Designing a nanobody against a Rhizobium DUF982 protein

Covering a protein surface means displacing water, which tends to pay off over nonpolar side chains but is costly around polar ones unless they find new partners. This site on a DUF982 domain-containing protein from Rhizobium presents both kinds: its helices and an adjoining loop mix isoleucine, proline and alanine with arginine, asparagine, serine and threonine. The binder is a nanobody, whose framework supports three variable loops, CDR1, CDR2 and CDR3.

Target sequence: MSLRDCGQGVDVMQHSHGVWSSWVTVVFEHDNVRTLASPREALDVLQGEWPRPGGPRHRNAVNACRGALDKTTPLAIARASFLSACGEAGMACAVTAACPPHPVSITIP

Starting nanobody: EVQLVESGGGLVQAGGSLRLSCVASGIDASLLDVAWYRQPPGNERDWVATIDDDKTFYADSVKGRFTVSRDNAKNTLYLQMNSLEPEDTATYYCWDLDKDIWGQGTLVTVSS

Co-folded model of the target and the binder:
Amino acid sequence: MSLRDCGQGVDVMQHSHGVWSSWVTVVFEHDNVRTLASPREALDVLQGEWPRPGGPRHRNAVNACRGALDKTTPLAIARASFLSACGEAGMACAVTAACPPHPVSITIP
Amino acid sequence: EVQLVESGGGLVQAGGSLRLSCVASGIDASLLDVAWYRQPPGNERDWVATIDDDKTFYADSVKGRFTVSRDNAKNTLYLQMNSLEPEDTATYYCWDLDKDIWGQGTLVTVSS
Repeated sequence: MSLRDCGQGVDVMQHSHGVWSSWVTVVFEHDNVRTLASPREALDVLQGEWPRPGGPRHRNAVNACRGALDKTTPLAIARASFLSACGEAGMACAVTAACPPHPVSITIP
Repeated sequence: EVQLVESGGGLVQAGGSLRLSCVASGIDASLLDVAWYRQPPGNERDWVATIDDDKTFYADSVKGRFTVSRDNAKNTLYLQMNSLEPEDTATYYCWDLDKDIWGQGTLVTVSS
């Protein structure tokens, strides 16, 4: 696995399409594992059946992900805020190697 | 154990300047990716600025007025705030993005 290759291609696409360069894997109840690639996906989870909604880190993550969708908050801040909310909720989560399952266009800088 | 401590807040007149400090312990400041946040009274914490691998990013509301910097010799990150406005009144926090560690905050009050 080459994190550099996946991350570099995803980083270019992230600036254009709002996708993180490194994804987030979250473990829900009953070992239901999801991998999230973007603030959009994170926001959907945050506003869905979140285990302990309304805490300060949950609210910060909602605001940061909304800001990322509006392009007023950096994507990396949204990801870090989401990870913080997972910790607040007692959920296992981690940044995972960003190797998307589809071929992405590699833009040479 | 990693700790971040903010200081430098206070009362300032509109148009004035303040420099906030975020002193790190338990880790070299050169290894920190740090975001500054602020929480206006009765409101949520809002992102202000980030230093990430020596690249800096700013919220539109502070662009051109605020500057983040790093002084590795003092193990400190700074937020220089110029041309302050009453809307900048808030408790300011520094946040270690990787370790999810926040400082305790320093209050900035900008009077008209």

Residues are numbered sequentially along each chain, not by an antibody convention. Every structure and binding change here is computed, not measured. Each step mutates the parent, meaning the best design so far, and mutated residues always belong to the binder.

Step 1. Is the Ala35→Ser variant a weaker or stronger partner for the target? Result: Much weaker, the prediction suggests. Ala35, in CDR1, only grazes target Ile77, yet with serine there is no reliable model of the complex. A hydroxyl may be unwelcome beside this hydrocarbon side chain, though so light a contact hardly explains the size of the loss.

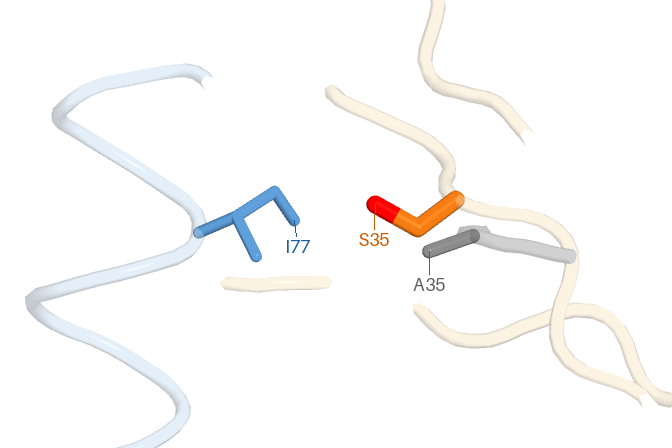
Ala35→Ser near target Ile77, with the old side chain in gray, the new one in orange and target residues in blue. The close-ups each come from a single predicted structure, whose polar contacts are dashed; the description keeps to bonds found in a majority of the models.

Step 2. Which better describes the Trp95→Thr + Asp100→Gln variant: a stronger binder than the parent, or a weaker one? Result: A far weaker one, as modelled. In the parent's CDR3, Trp95 lies against target Ala80 and Ser81, while Asp100 forms a salt bridge with target Arg57 and both touches and hydrogen-bonds to Ser84. The variant gives up a broad ring and a negative charge, and its placement becomes uncertain. Either change could be responsible.

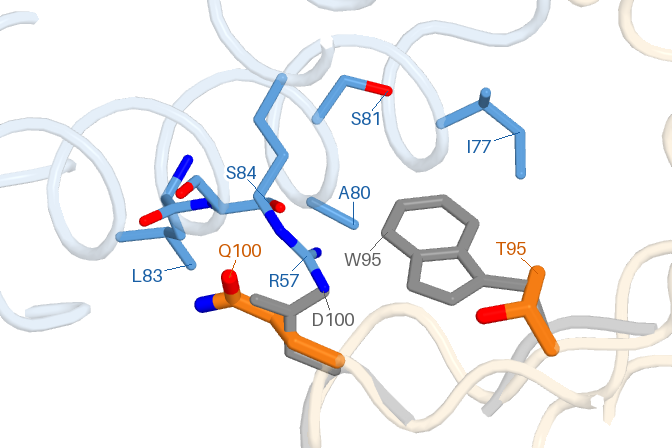
Trp95→Thr + Asp100→Gln overlaid on the parent's pose, near target Arg57, Ala80, Ser81 and Ser84.

Step 3. Does Phe57→His + Asp98→Asn make the binder–target association less stable? Result: No, it is predicted to become more stable. Binder Phe57, in CDR2, has no consistent contact, whereas histidine rests against target Pro74. Position 98, in CDR3, makes no lasting contact before or after, and framework Tyr37 shifts from target Ile77 to Asn60. Both the new proline contact and the removal of a charge could help, and their effects cannot be separated. This variant becomes the parent.

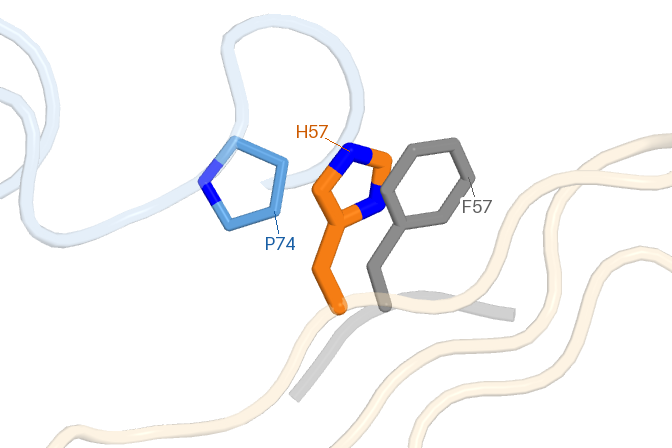
The Phe57→His mutation beside target Pro74.

Step 4. Imagine a binder that differs from the parent only by Asp52→Thr + Asp100→Ser. How would its affinity compare? Result: Its predicted affinity is much lower. Asp52, in CDR2, has no regular partner on the target, but serine at 100 is too short and uncharged to reproduce the salt bridge to target Arg57. That is the likelier cause, though unproven in a double mutant with no dependable bound model.

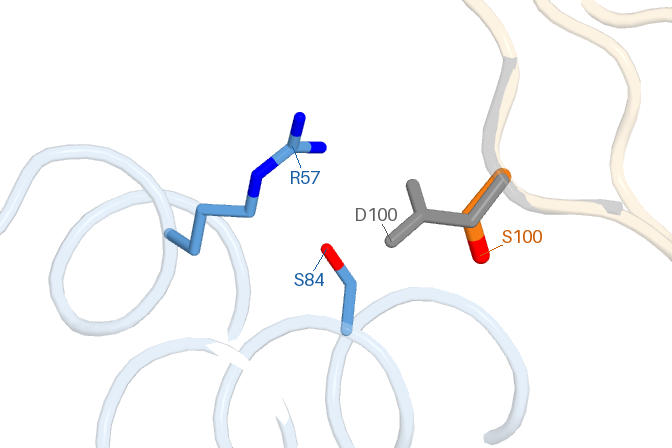
Asp100→Ser overlaid on the parent's pose, near target Arg57 and Ser84.

Step 5. Would Trp95→Phe be a step backward for this binder? Result: Yes, computed binding worsens sharply. Phenylalanine stays aromatic, but it is smaller than the indole that covers target Ala80 and Ser81, and no convincing binding arrangement emerges. Those small target residues probably leave room that takes a broad ring system to fill.

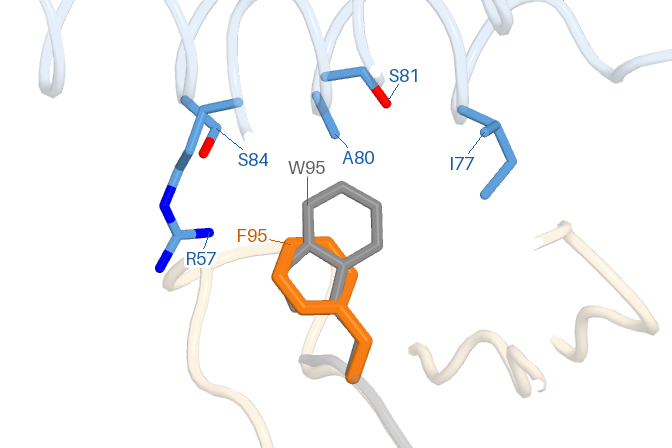
Trp95→Phe overlaid on the parent's pose, near target Ile77, Ala80 and Ser81.

Step 6. Is the Asp100→Glu variant expected to keep, gain or lose binding? Result: It is expected to lose a great deal. Glutamate keeps the negative charge and adds just one methylene, yet the complex can no longer be modelled with assurance. Aspartate's shorter reach may be what lets it engage target Arg57 and Ser84 at once.

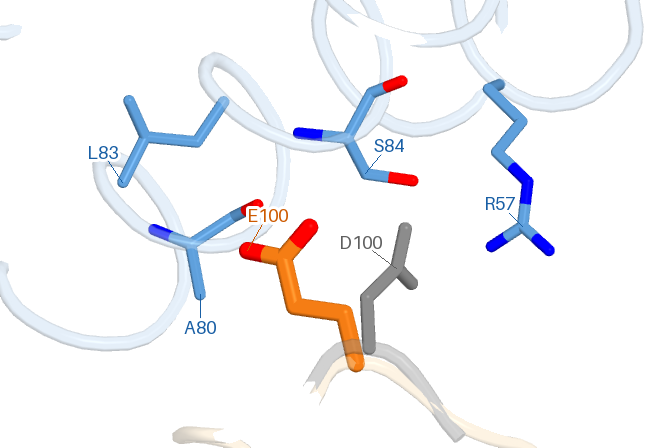
Asp100→Glu overlaid on the parent's pose, near target Arg57 and Ser84.

Step 7. Is the Trp95→Met + Asp100→Glu variant a weaker or stronger partner? Result: Far weaker, according to the prediction. Methionine is nonpolar but offers target Ala80 and Ser81 a flexible chain in place of a flat face, and the binder's position is left unresolved. Glutamate at 100 causes a large loss by itself, so methionine's share is unknown.

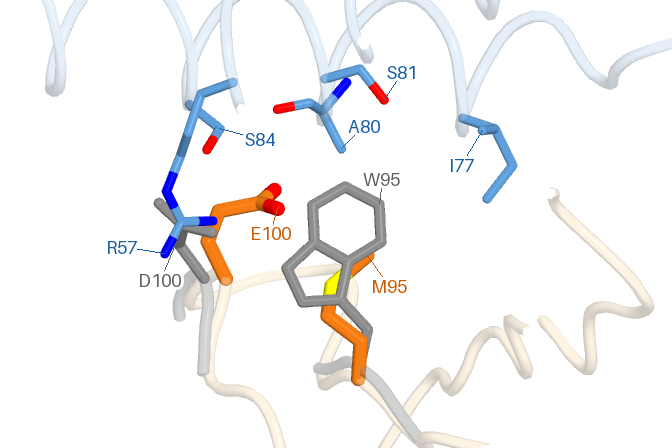
Trp95→Met + Asp100→Glu overlaid on the parent's pose, near target Arg57, Ala80, Ser81 and Ser84.

Step 8. Which better describes the Trp95→Gln + Asp100→Glu variant: a stronger binder than the parent, or a weaker one? Result: A much weaker one in the model. A polar amide replaces the ring over target Ala80 and Ser81, and no trustworthy complex results. It evidently cannot make up for glutamate at 100, which also masks its individual effect.

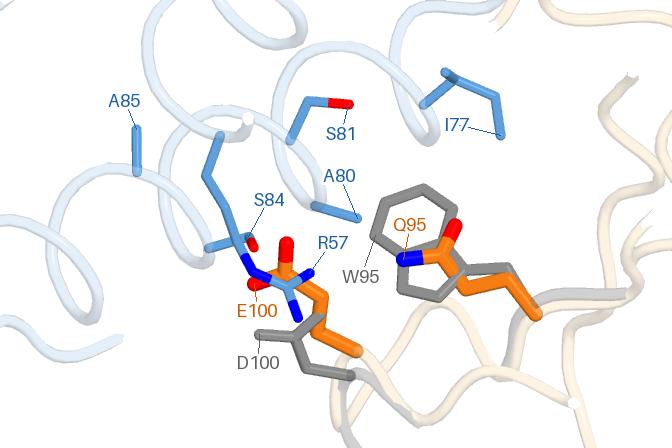
Trp95→Gln + Asp100→Glu overlaid on the parent's pose, near target Arg57, Ala80, Ser81 and Ser84.

Step 9. Does Leu97→Gly make the association less stable? Result: Yes, predicted stability falls steeply. Leu97, in CDR3, nestles against target Ile77 and Ala80, matching hydrocarbon with hydrocarbon. With glycine, no clear binding mode remains. Removing the side chain probably uncovers this patch and may also loosen the loop that carries Trp95 and Asp100.

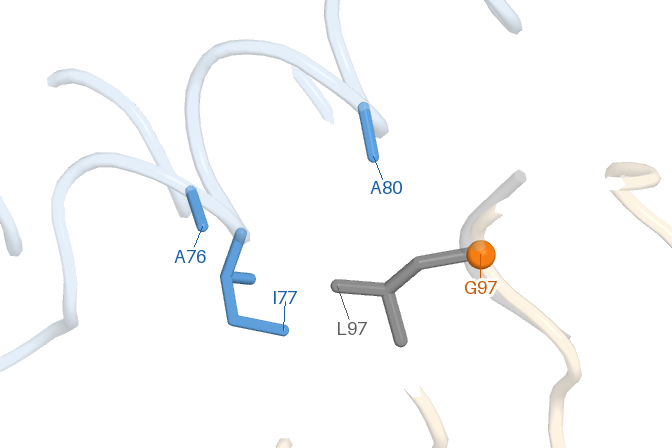
Leu97→Gly overlaid on the parent's pose, near target Ala76, Ile77 and Ala80.

Step 10. Suppose the parent acquires only Ala35→Tyr + Asp100→Arg. How would its affinity compare? Result: It is computed to be far lower. Tyrosine brings bulk where alanine just brushes target Ile77, and arginine puts a positive charge where aspartate pairs with target Arg57. Crowding and repulsion are both plausible, but the bound structure is too uncertain to distinguish them.

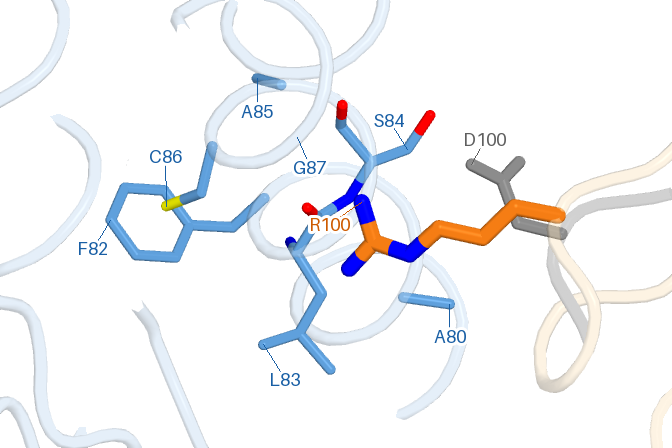
Asp100→Arg overlaid on the parent's pose, near target Ala80, Leu83 and Ser84.

Step 11. Would Asp52→Gly + Asp100→Tyr set this binder back? Result: Yes, modelled binding is much worse. Asp52 has no persistent target contact to lose, although glycine could make CDR2 more flexible. Tyrosine at 100 replaces the compact carboxylate serving target Arg57 and Ser84 with a large neutral ring. No credible complex is found, and position 100 is the main suspect without being isolated.

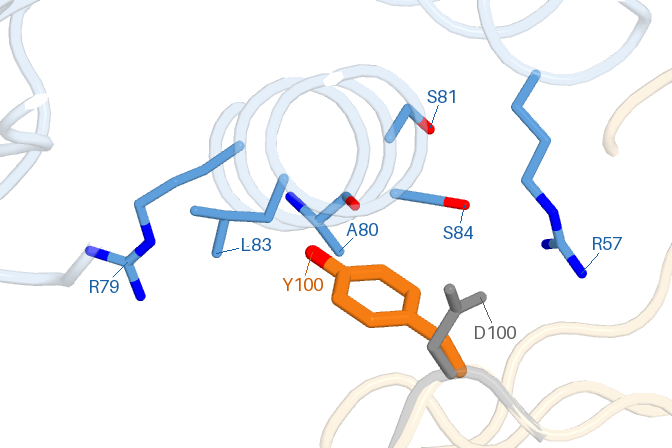
Asp100→Tyr overlaid on the parent's pose, near target Arg57, Leu83 and Ser84.

Step 12. Should the Asp100→Asn variant keep, gain or lose binding? Result: It is predicted to lose heavily. Asparagine is nearly aspartate's size and could in principle hydrogen-bond to target Ser84, but it cannot form a salt bridge with Arg57, and the docking becomes unreliable. Taken with the glutamate result, this suggests that position 100 needs both the charge and the short length.

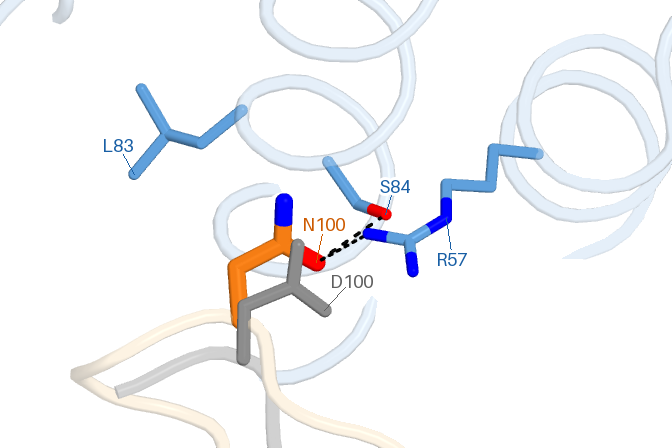
Asp100→Asn near target Arg57, Leu83 and Ser84.

Step 13. Is the Ala35→Pro variant a weaker or stronger partner? Result: Much weaker, the calculation indicates. Proline is nonpolar, like the alanine skimming target Ile77, but it restricts the backbone and removes a backbone hydrogen-bond donor. The variant has no well-defined placement. Since serine fares similarly, this position may be sensitive to any disturbance of its local fit.

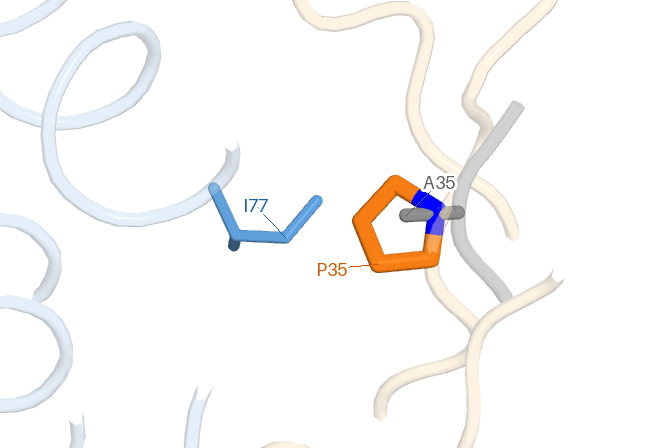
Ala35→Pro beside target Ile77.

Step 14. Which better describes the Ala35→Gln + Asp100→Met variant: a stronger binder than the parent, or a weaker one? Result: A far weaker one, by prediction. Glutamine introduces a longer, polar side chain near target Ile77, while methionine cannot replace aspartate's polar bonds to Arg57 and Ser84. The model settles on no firm arrangement, and both positions are sensitive enough to be responsible.

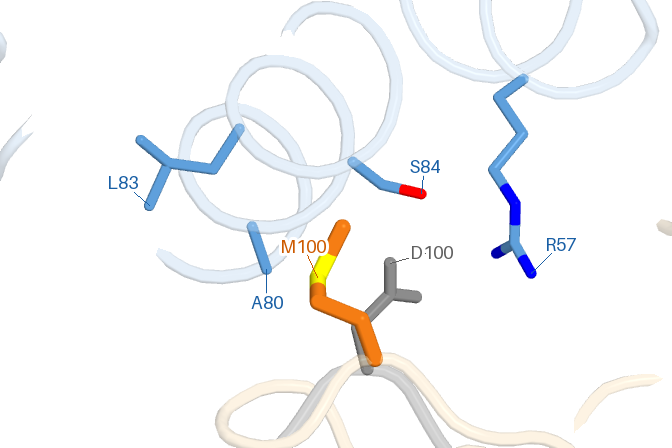
Asp100→Met overlaid on the parent's pose, near target Arg57, Leu83 and Ser84.

Step 15. Does Thr50→Tyr make the association less stable? Result: No, computed stability rises. Thr50, in CDR2, touches only target Ile77, whereas tyrosine spans Pro74, Ala76 and Ile77. Two framework hydrogen bonds also appear, from Asp46 to target Asn63 and from Trp47 to target Thr73, although Tyr37 loses its contact with target Asn60. The ring probably helps by covering more nonpolar surface and settling its neighbours. This variant becomes the parent.

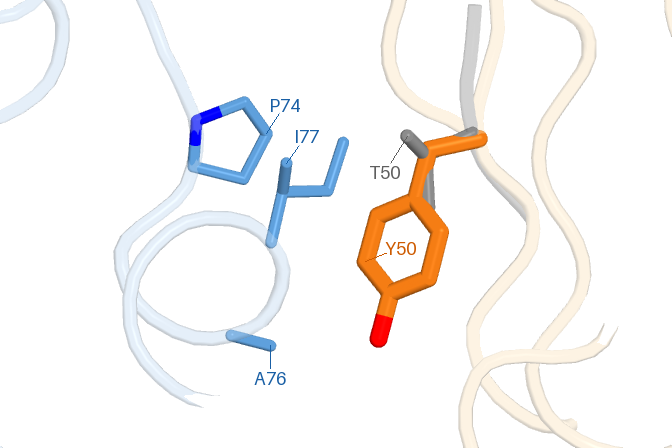
Thr50→Tyr beside target Pro74, Ala76 and Ile77.

Step 16. Imagine a binder that differs from the parent only by His57→Gln. How would its affinity compare? Result: Its predicted affinity is higher. Glutamine keeps histidine's contact with target Pro74, and binder Ala35 now sits properly against target Ile77. A ring is evidently unnecessary here. The flexible side chain may allow a closer fit, though the contacts explain the gain only partly. This variant becomes the parent.

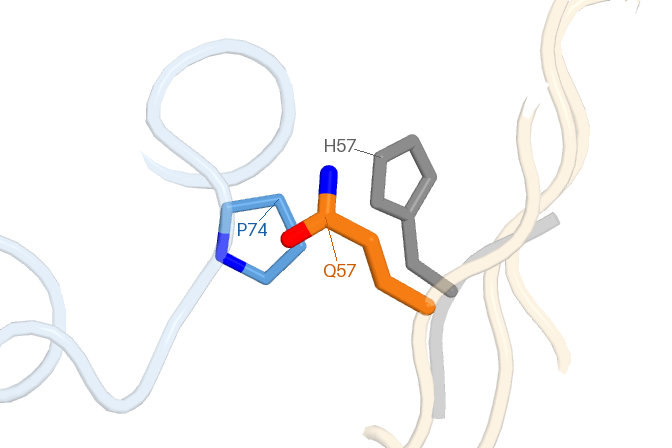
His57→Gln beside target Pro74.

Step 17. Would Tyr50→Gly be a step backward? Result: Yes, a large one in modelled binding. Glycine retains none of tyrosine's contacts with target Pro74, Ala76 and Ile77. Binder Ala35 also loses its contact with Ile77, and the hydrogen bonds from Asp46 to target Asn63 and from Trp47 to target Thr73 disappear. These are the bonds that arrive with tyrosine, which suggests that its ring steadies the surrounding interface.

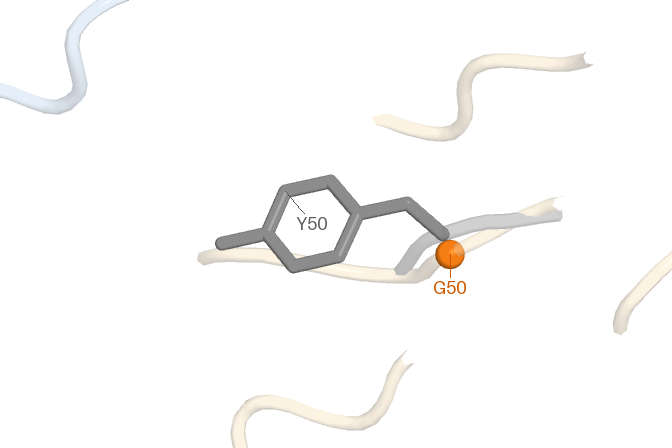
Tyr50→Gly, with the parent overlaid on the variant's pose and no target residue close enough to be drawn.

The best design overall is the one from step 16, carrying Thr50→Tyr + Phe57→Gln + Asp98→Asn. It is predicted to bind far better than the starting nanobody, and its interface is modelled with confidence.

Final nanobody: EVQLVESGGGLVQAGGSLRLSCVASGIDASLLDVAWYRQPPGNERDWVAYIDDDKTQYADSVKGRFTVSRDNAKNTLYLQMNSLEPEDTATYYCWDLNKDIWGQGTLVTVSS

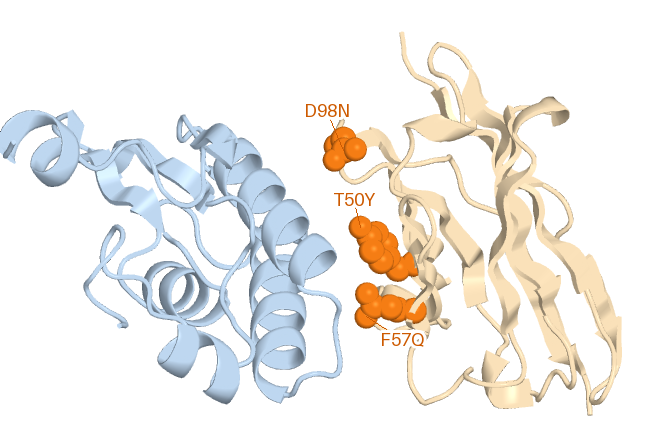
The whole final complex, with the target in pale blue, the binder in pale orange and the side chains that differ from the start as orange spheres.

What does this target want from a binder? The predictions favor broad, close coverage of the surface formed by target Pro74, Ala76, Ile77, Ala80 and Ser81. On the binder, that means a large aromatic side chain at 50, tryptophan at 95, a nonpolar side chain such as leucine at 97, and a small alanine at 35 against target Ile77. Glutamine is preferred to histidine at binder position 57, beside target Pro74. Position 100 calls specifically for aspartate, whose short, charged side chain reaches both target Arg57 and Ser84.

The framework completes the modelled interface: Glu44 forms a salt bridge with target Arg59, Tyr37 and Asp46 hydrogen-bond to target Asn60 and Asn63 respectively, and Trp47 hydrogen-bonds to target Thr73 while leaning on Pro74 and Ile77. These binder positions are never mutated, so their tolerance is unknown, and the individual roles of 52 and 98 remain unresolved.

The predictions argue against stripping positions 50 or 97 to glycine, shrinking Trp95, putting serine or proline at 35, or altering the length or charge of Asp100. At this site, even substitutions that look conservative can carry a large predicted cost.